Mutating a minibinder against an FHA domain

The surface covered by the binder was a stretch of exposed strand and the loops beside it, on an FHA domain-containing protein from a Verrucomicrobiae bacterium. It mixed aromatic side chains, charged groups and accessible backbone. The binder, 90 residues long, met it with its second and third helices. All structures and changes in binding described here came from computation, not from measurement.

Target sequence: MALLIYKDTGGRYFDFIVPSKPFTIGRSTMADVSIPDDERMSRVHCEIRREGGHYYIRDLDSKNGTWVNQERIKKSQIKFGDKIKVGHTILAFDS

Starting binder sequence: DNLTPAEQVRLEELRPEIVKYLDYLLKKLEGNEPMQRIVRGARRHILEAKNFKQQANTLYGLRSNVKVFVEGGEDILKEIQKLIDILESQ

Predicted structure:
Amino acid sequence: MALLIYKDTGGRYFDFIVPSKPFTIGRSTMADVSIPDDERMSRVHCEIRREGGHYYIRDLDSKNGTWVNQERIKKSQIKFGDKIKVGHTILAFDS
Amino acid sequence: DNLTPAEQVRLEELRPEIVKYLDYLLKKLEGNEPMQRIVRGARRHILEAKNFKQQANTLYGLRSNVKVFVEGGEDILKEIQKLIDILESQ
């Protein structure tokens, strides 16, 4: 079972259970993973989906970019152990 | 930490109400072990929270999981949002 593990501005860790369907990350409650406390995150910032047995992340024309292992991406394969940065939030992709 | 005495009293009044709802969710989500783990983590965070923002952030995290992982969870989402609204009105 895949997880996204992220920390809020107060330093407390949260788990999000990665679904089989595509999902979004953003500041808005319209996003599937909603982190309203992060003012540098776009309202609907990026999307993660599974294709052909692999996970992919795609930037949705965000203001501040989507970063995988400190590298800015438009679309990238991600694997367990990767760190995703959106706004001020770092999400660990883990199993 | 930055709470007035009145706010501290209010925080402690709301804490057991939120915990009661989370305990209700644990029963409602019987058989959904992954979500029960999420709810138990949220319960711990609510008990440990030192201010309204930490409680609200916990409920946003819970809300995200319910939205995607709980089929037919519209009533649950509504109740979580009511609690968030109360916390953010403080």

Each round made one mutation in the binder and compared the result with the running best, which at first was the starting design.

Round 1 made K67F in helix 3, where the lysine hydrogen-bonded to the backbone of target T29, M30 and A31. Predicted affinity fell sharply. The variant could not be placed on the target with confidence. A phenyl ring has no hydrogen-bond donor to offer backbone carbonyls, which probably left this loop without an anchor.

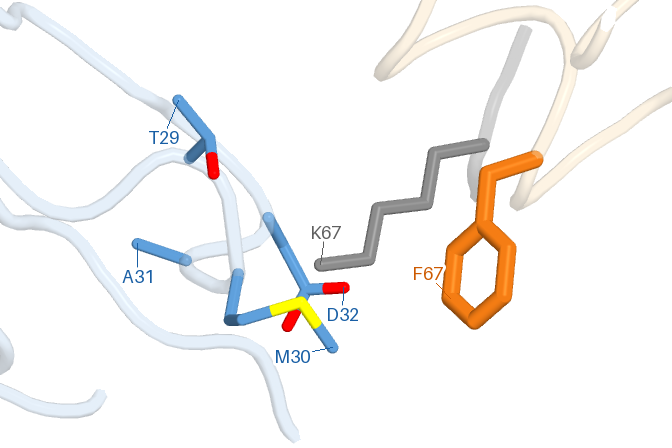
K67F near target T29, M30, A31 and D32, with the old side chain in gray, the new one in orange and target residues in blue. Throughout, dashed lines are the polar contacts of just the one model drawn; the text follows the consensus of the predictions, so the two can differ.

Round 2 tried R63L, a helical turn earlier, where the arginine rested against target T29. Predicted binding was about the same, and the running best stood. Leucine only grazed T29, while binder K67 traded its bond to the M30 backbone for one to target S34. The arginine's contact therefore seemed dispensable.

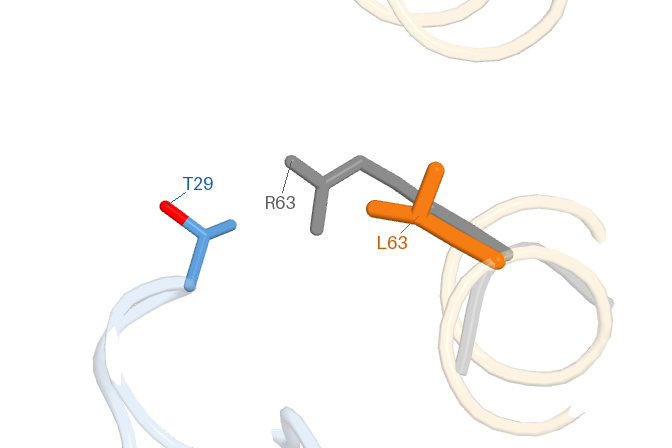
R63L beside target T29.

In round 3, Y60R replaced a helix 3 tyrosine that lay against target T29 and P36. The variant was a far poorer predicted binder, with no reliable placement. Aromatic rings stack well on proline, and a flexible, charged chain was probably a weak substitute.

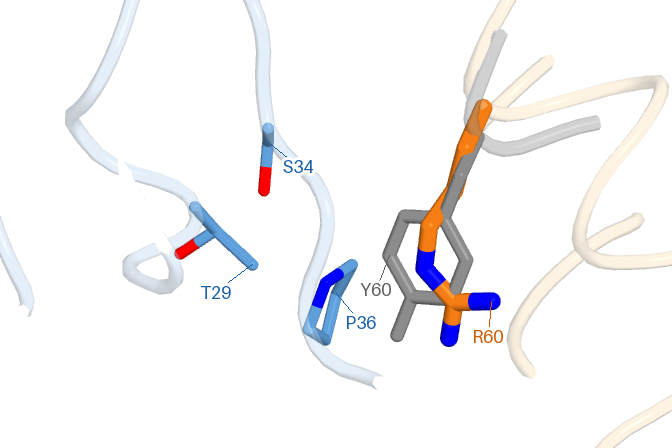
Y60R with target T29, S34 and P36.

Round 4 moved to helix 2 with P34M, at a proline that touched target M1. The mutation was expected to hurt badly, and the bound arrangement became uncertain. Proline restricts the backbone, so its rigidity may have mattered as much as its contact.

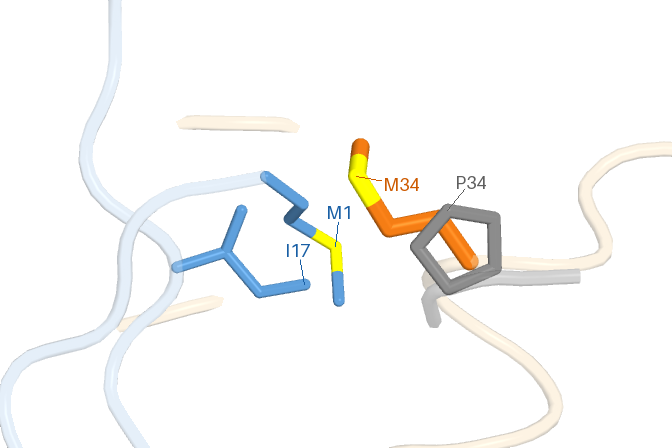
P34M near target M1 and I17.

Round 5 made N32D in a binder loop, at a residue with no lasting target contact. Predicted affinity dropped steeply. The aspartate made no steady contact either, but binder R63 and K67 lost their contacts with target T29, while binder F69 gained one with target P19. An added negative charge facing a fairly acidic surface could be responsible, though the contacts do not establish a cause.

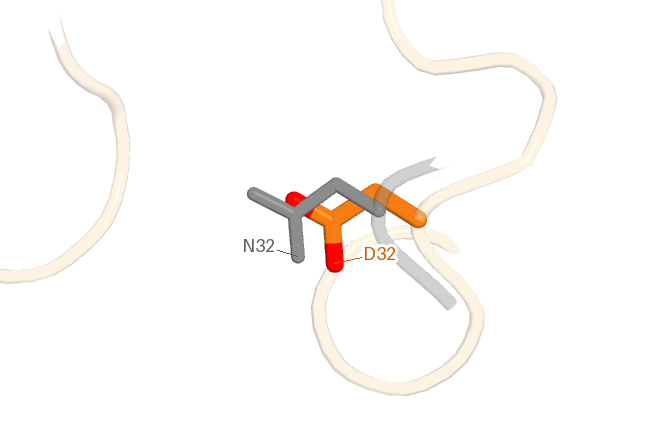
N32D, with no target residue close enough to be drawn.

Round 6 tested N65I in helix 3. The asparagine hydrogen-bonded to the backbone of target D15 and I17 and leaned on F16. This gave a much poorer predicted binder, for which no trustworthy complex emerged. An asparagine amide can both donate and accept hydrogen bonds, which suits an exposed strand edge, and isoleucine can do neither with its side chain.

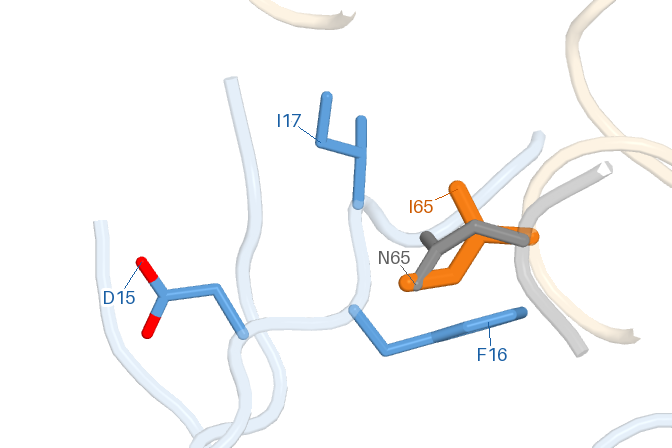
N65I beside target D15, F16 and I17.

Round 7 introduced V68W, where a helix 3 valine sat among target F16, P19 and D32. Predicted affinity fell a long way. Tryptophan kept those neighbours and reached target K21, and binder R63 and F69 picked up contacts too. However, binder S64 lost its bond to the target S34 backbone, and K67 lost those to T29 and M30. The large ring probably pushed the helix out of its fit with the loop.

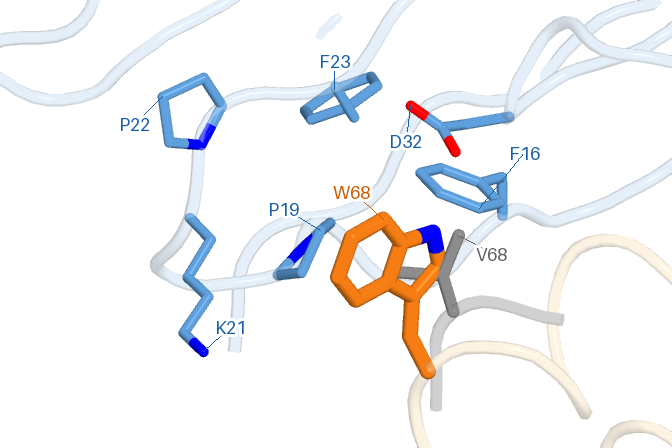
V68W among target F16, P19, K21, P22, F23 and D32.

In round 8, I38V shortened a helix 2 side chain that lay over target D15 and I17. The change was expected to hurt greatly, and it left the binder's position in doubt. Valine is only one carbon smaller, which suggested that this spot depended on a close fit.

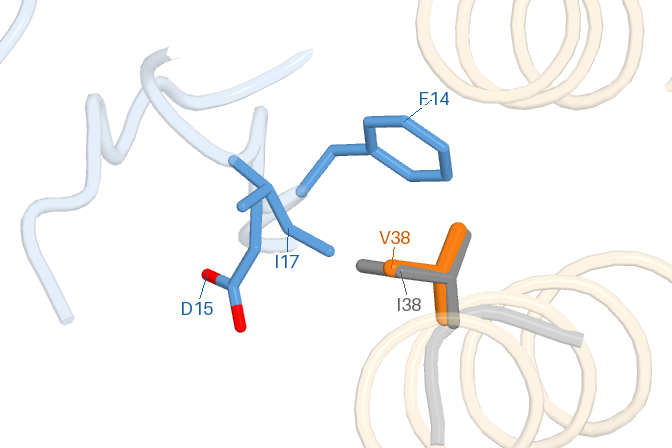
I38V near target F14, D15 and I17.

Round 9 made S64K in helix 3. The serine nestled against target F16 and hydrogen-bonded to the backbone of D32 and S34. The lysine variant was a far poorer predicted binder and yielded no convincing complex. A hydroxyl can bond to backbone at close quarters, where a long lysine probably had no room.

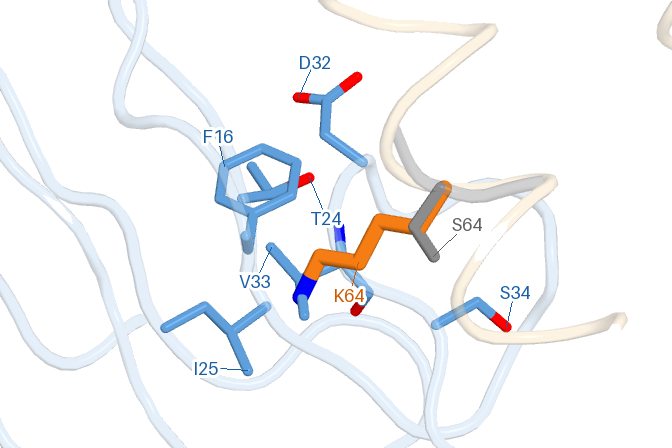
S64K, laid onto the earlier design's pose, with target F16, T24, I25, D32, V33 and S34.

Round 10 tried T58I, at a helix 3 threonine that hydrogen-bonded to target R12 and touched F14. Predicted affinity fell heavily. Isoleucine touched R12 without bonding to it and no longer met F14. The backbones of binder H45 and Q54 also lost their bonds to R12, despite new contacts from H45 to target Y13 and from F69 to P19. The hydroxyl may have helped hold the arginine where several partners could reach it.

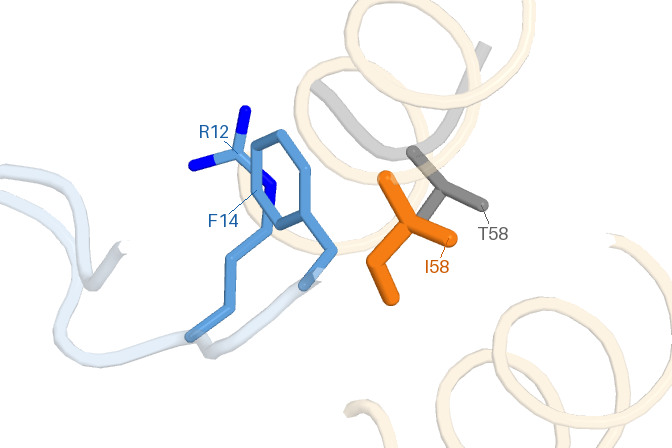
T58I beside target R12 and F14.

Round 11 made G61A in helix 3, where the glycine only brushed target Y6. Predicted affinity rose greatly, and this variant became the running best. The new methyl group rested against target F14. It probably filled a small gap beside the ring, and alanine also favors a helix more than glycine does.

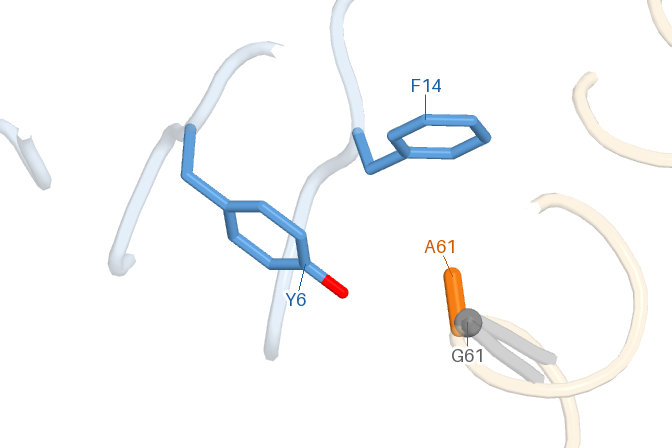
G61A with target Y6 and F14.

With A61 carried forward, round 12 tested I38F, again at the isoleucine over target D15 and I17. The result was a much poorer predicted binder. Phenylalanine kept the contact with D15 but missed I17, and binder Y60 came away from target T29. Since both a smaller and a larger side chain had fared badly, isoleucine's particular shape seemed to matter.

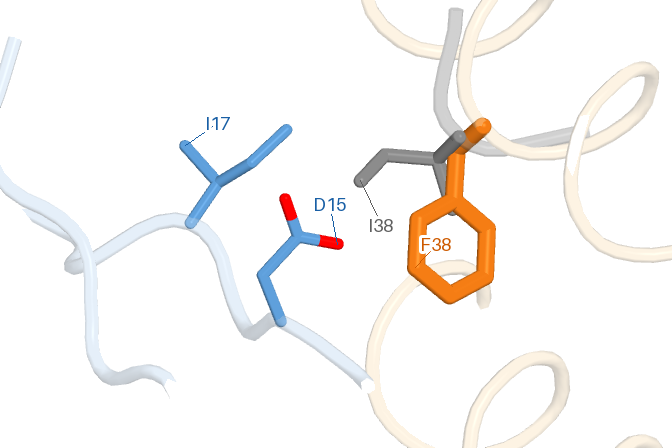
I38F near target D15 and I17.

Round 13 made Y60Q, at the tyrosine that met target T29 and P36. It was expected to hurt severely. Glutamine still touched P36 and formed a hydrogen bond to target S34, but it did not reach T29. As with arginine, a flexible polar chain apparently could not replace the broad ring, even with a new hydrogen bond.

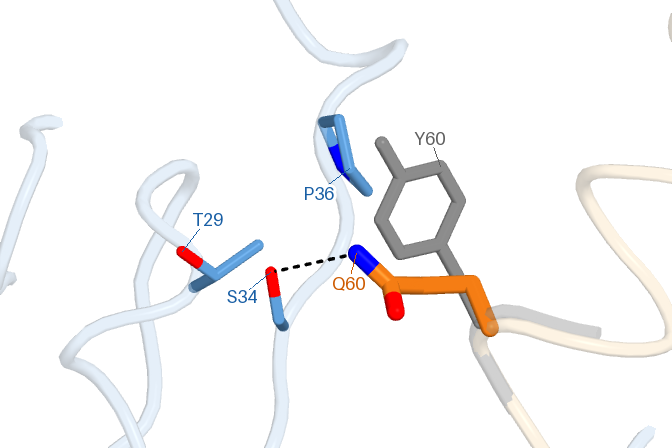
Y60Q with target T29, S34 and P36.

Round 14 introduced A49L in a binder loop, where alanine made only glancing contact with target R12. Predicted affinity fell. Leucine pressed against R12, but the H45 backbone lost its bond to that arginine and Q54 no longer lay against it. The extra bulk probably disturbed the arginine's existing partners.

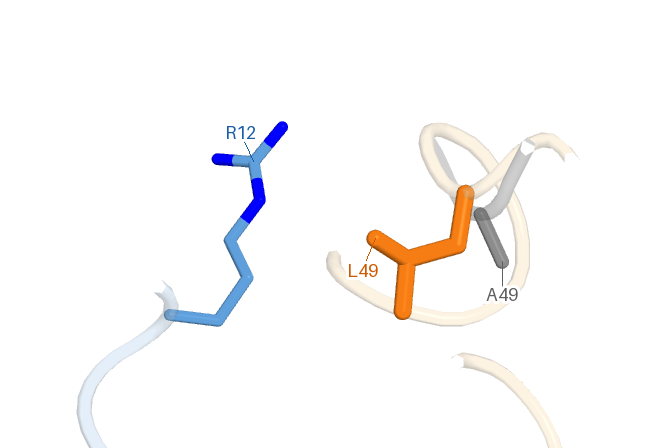
A49L beside target R12.

Round 15 tried K67M. In the running best, this lysine bonded to the backbone of target T29, M30 and A31, and also lay against D32 in a salt bridge. The variant was a far poorer predicted binder. Methionine kept only a nonbonded contact with D32, and binder Y60 lost touch with T29. Methionine resembles lysine in shape, so the loss pointed to the charged, hydrogen-bonding tip.

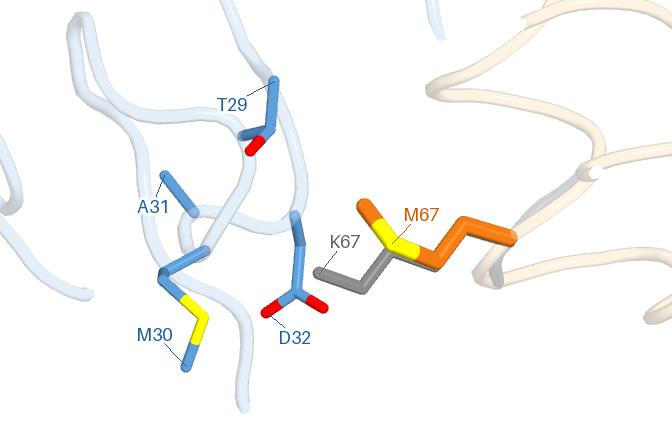
K67M near target T29, M30, A31 and D32.

Round 16 made F69N in helix 3, where the ring rested on target I17. The mutation was expected to help, and it joined G61A in the running best. Asparagine stayed against I17 and added a hydrogen bond to its backbone. Binder N57 gained contact with target D8, while Y60 left T29 and S64 lost its bond to the D32 backbone. The likely benefit was a polar partner for the strand edge, which phenylalanine could not supply.

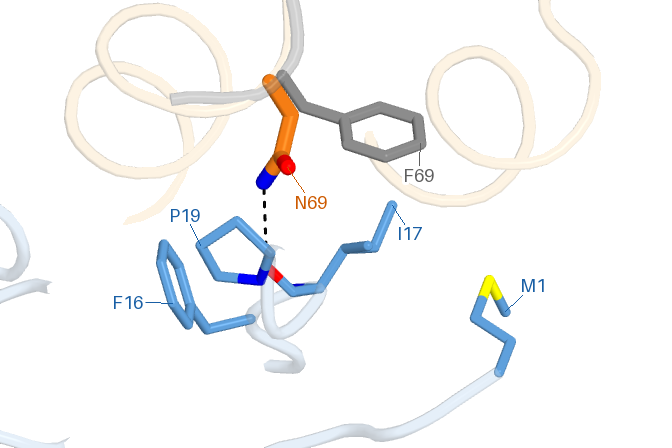
F69N with target M1, F16, I17 and P19.

Round 17 tested N65T, at the asparagine that bonded to the backbone of target D15 and I17 and touched F16. This was a poorer predicted binder. Threonine kept the F16 contact and the bond to I17, but not the bond to D15. Binder Y60 and S64 regained the contacts lost in the previous round, and N57 drew away from target D8. A hydroxyl apparently did only part of the amide's job.

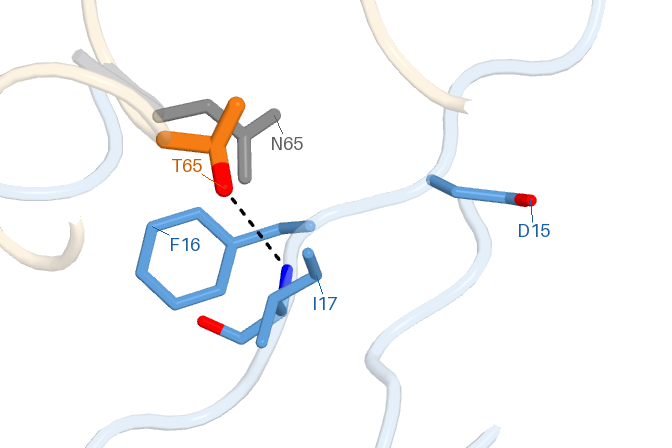
N65T beside target D15, F16 and I17.

In round 18, K67R replaced the lysine, which by then bonded to the backbone of target T29 and A31 and formed a salt bridge with D32. Predicted affinity was essentially unchanged, so lysine stayed. Arginine bonded to the backbone of A31 and D32, without the salt bridge. Set beside phenylalanine and methionine, this suggested that a positively charged donor mattered more than its exact partners.

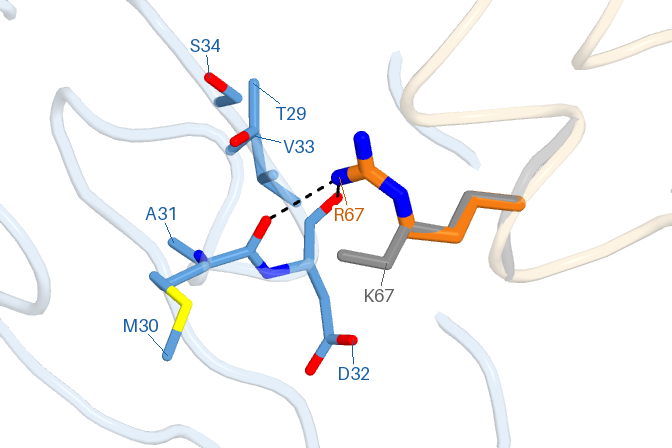
K67R with target T29, M30, A31, D32, V33 and S34.

Round 19 made N65A, again at the asparagine spanning target D15, F16 and I17. Predicted affinity fell markedly. Alanine made no hydrogen bonds and only skimmed D15 and F16. Binder I38 lost contact with D15 and N57 with D8, although T58 gained contact with F14. Both nonpolar replacements at position 65 had fared worse than threonine, consistent with the backbone hydrogen bonds being what counted.

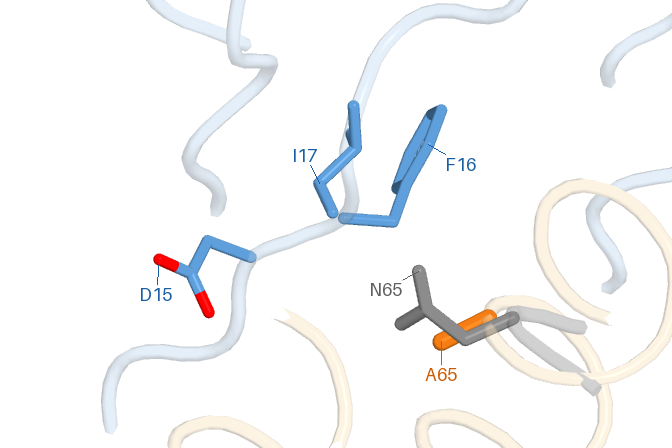
N65A beside target D15, F16 and I17.

The best design overall carried G61A and F69N. It was a far better predicted binder than the starting design, and its interface was modelled with confidence.

Final binder sequence: DNLTPAEQVRLEELRPEIVKYLDYLLKKLEGNEPMQRIVRGARRHILEAKNFKQQANTLYALRSNVKVNVEGGEDILKEIQKLIDILESQ

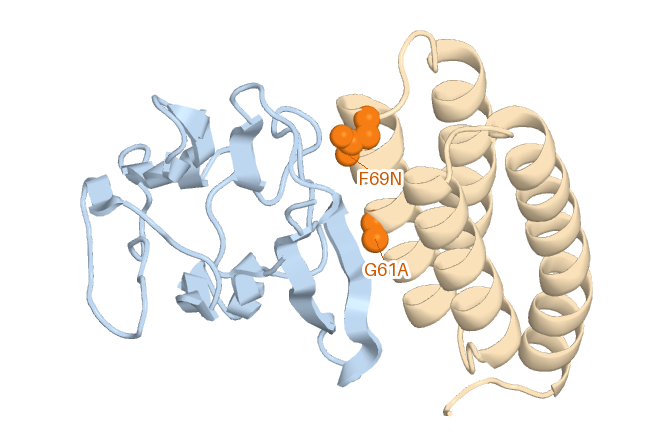
The whole final complex, with the target in pale blue, the binder in pale orange and the side chains that differ from the start as orange spheres.

Taken together, the predictions favored a binder that offered hydrogen bonds to this target's exposed backbone. Along the strand at target D15 and I17, that meant asparagine at binder positions 65 and 69. At the target loop from T29 to S34, it meant a small serine at binder position 64 and lysine or arginine at 67. Around target R12, the predictions preferred threonine at binder position 58 and a small residue at 49.

Elsewhere they favored a close fit: binder A61 against target F14, V68 between F16 and P19, I38 over D15 and I17, Y60 against P36, and P34 beside M1. Binder position 63 tolerated leucine. The changes to avoid, on these predictions, were nonpolar replacements for the hydrogen-bonding anchors, extra bulk at binder positions 49, 64 and 68, resizing I38, flexible polar chains in place of Y60, and aspartate at binder position 32.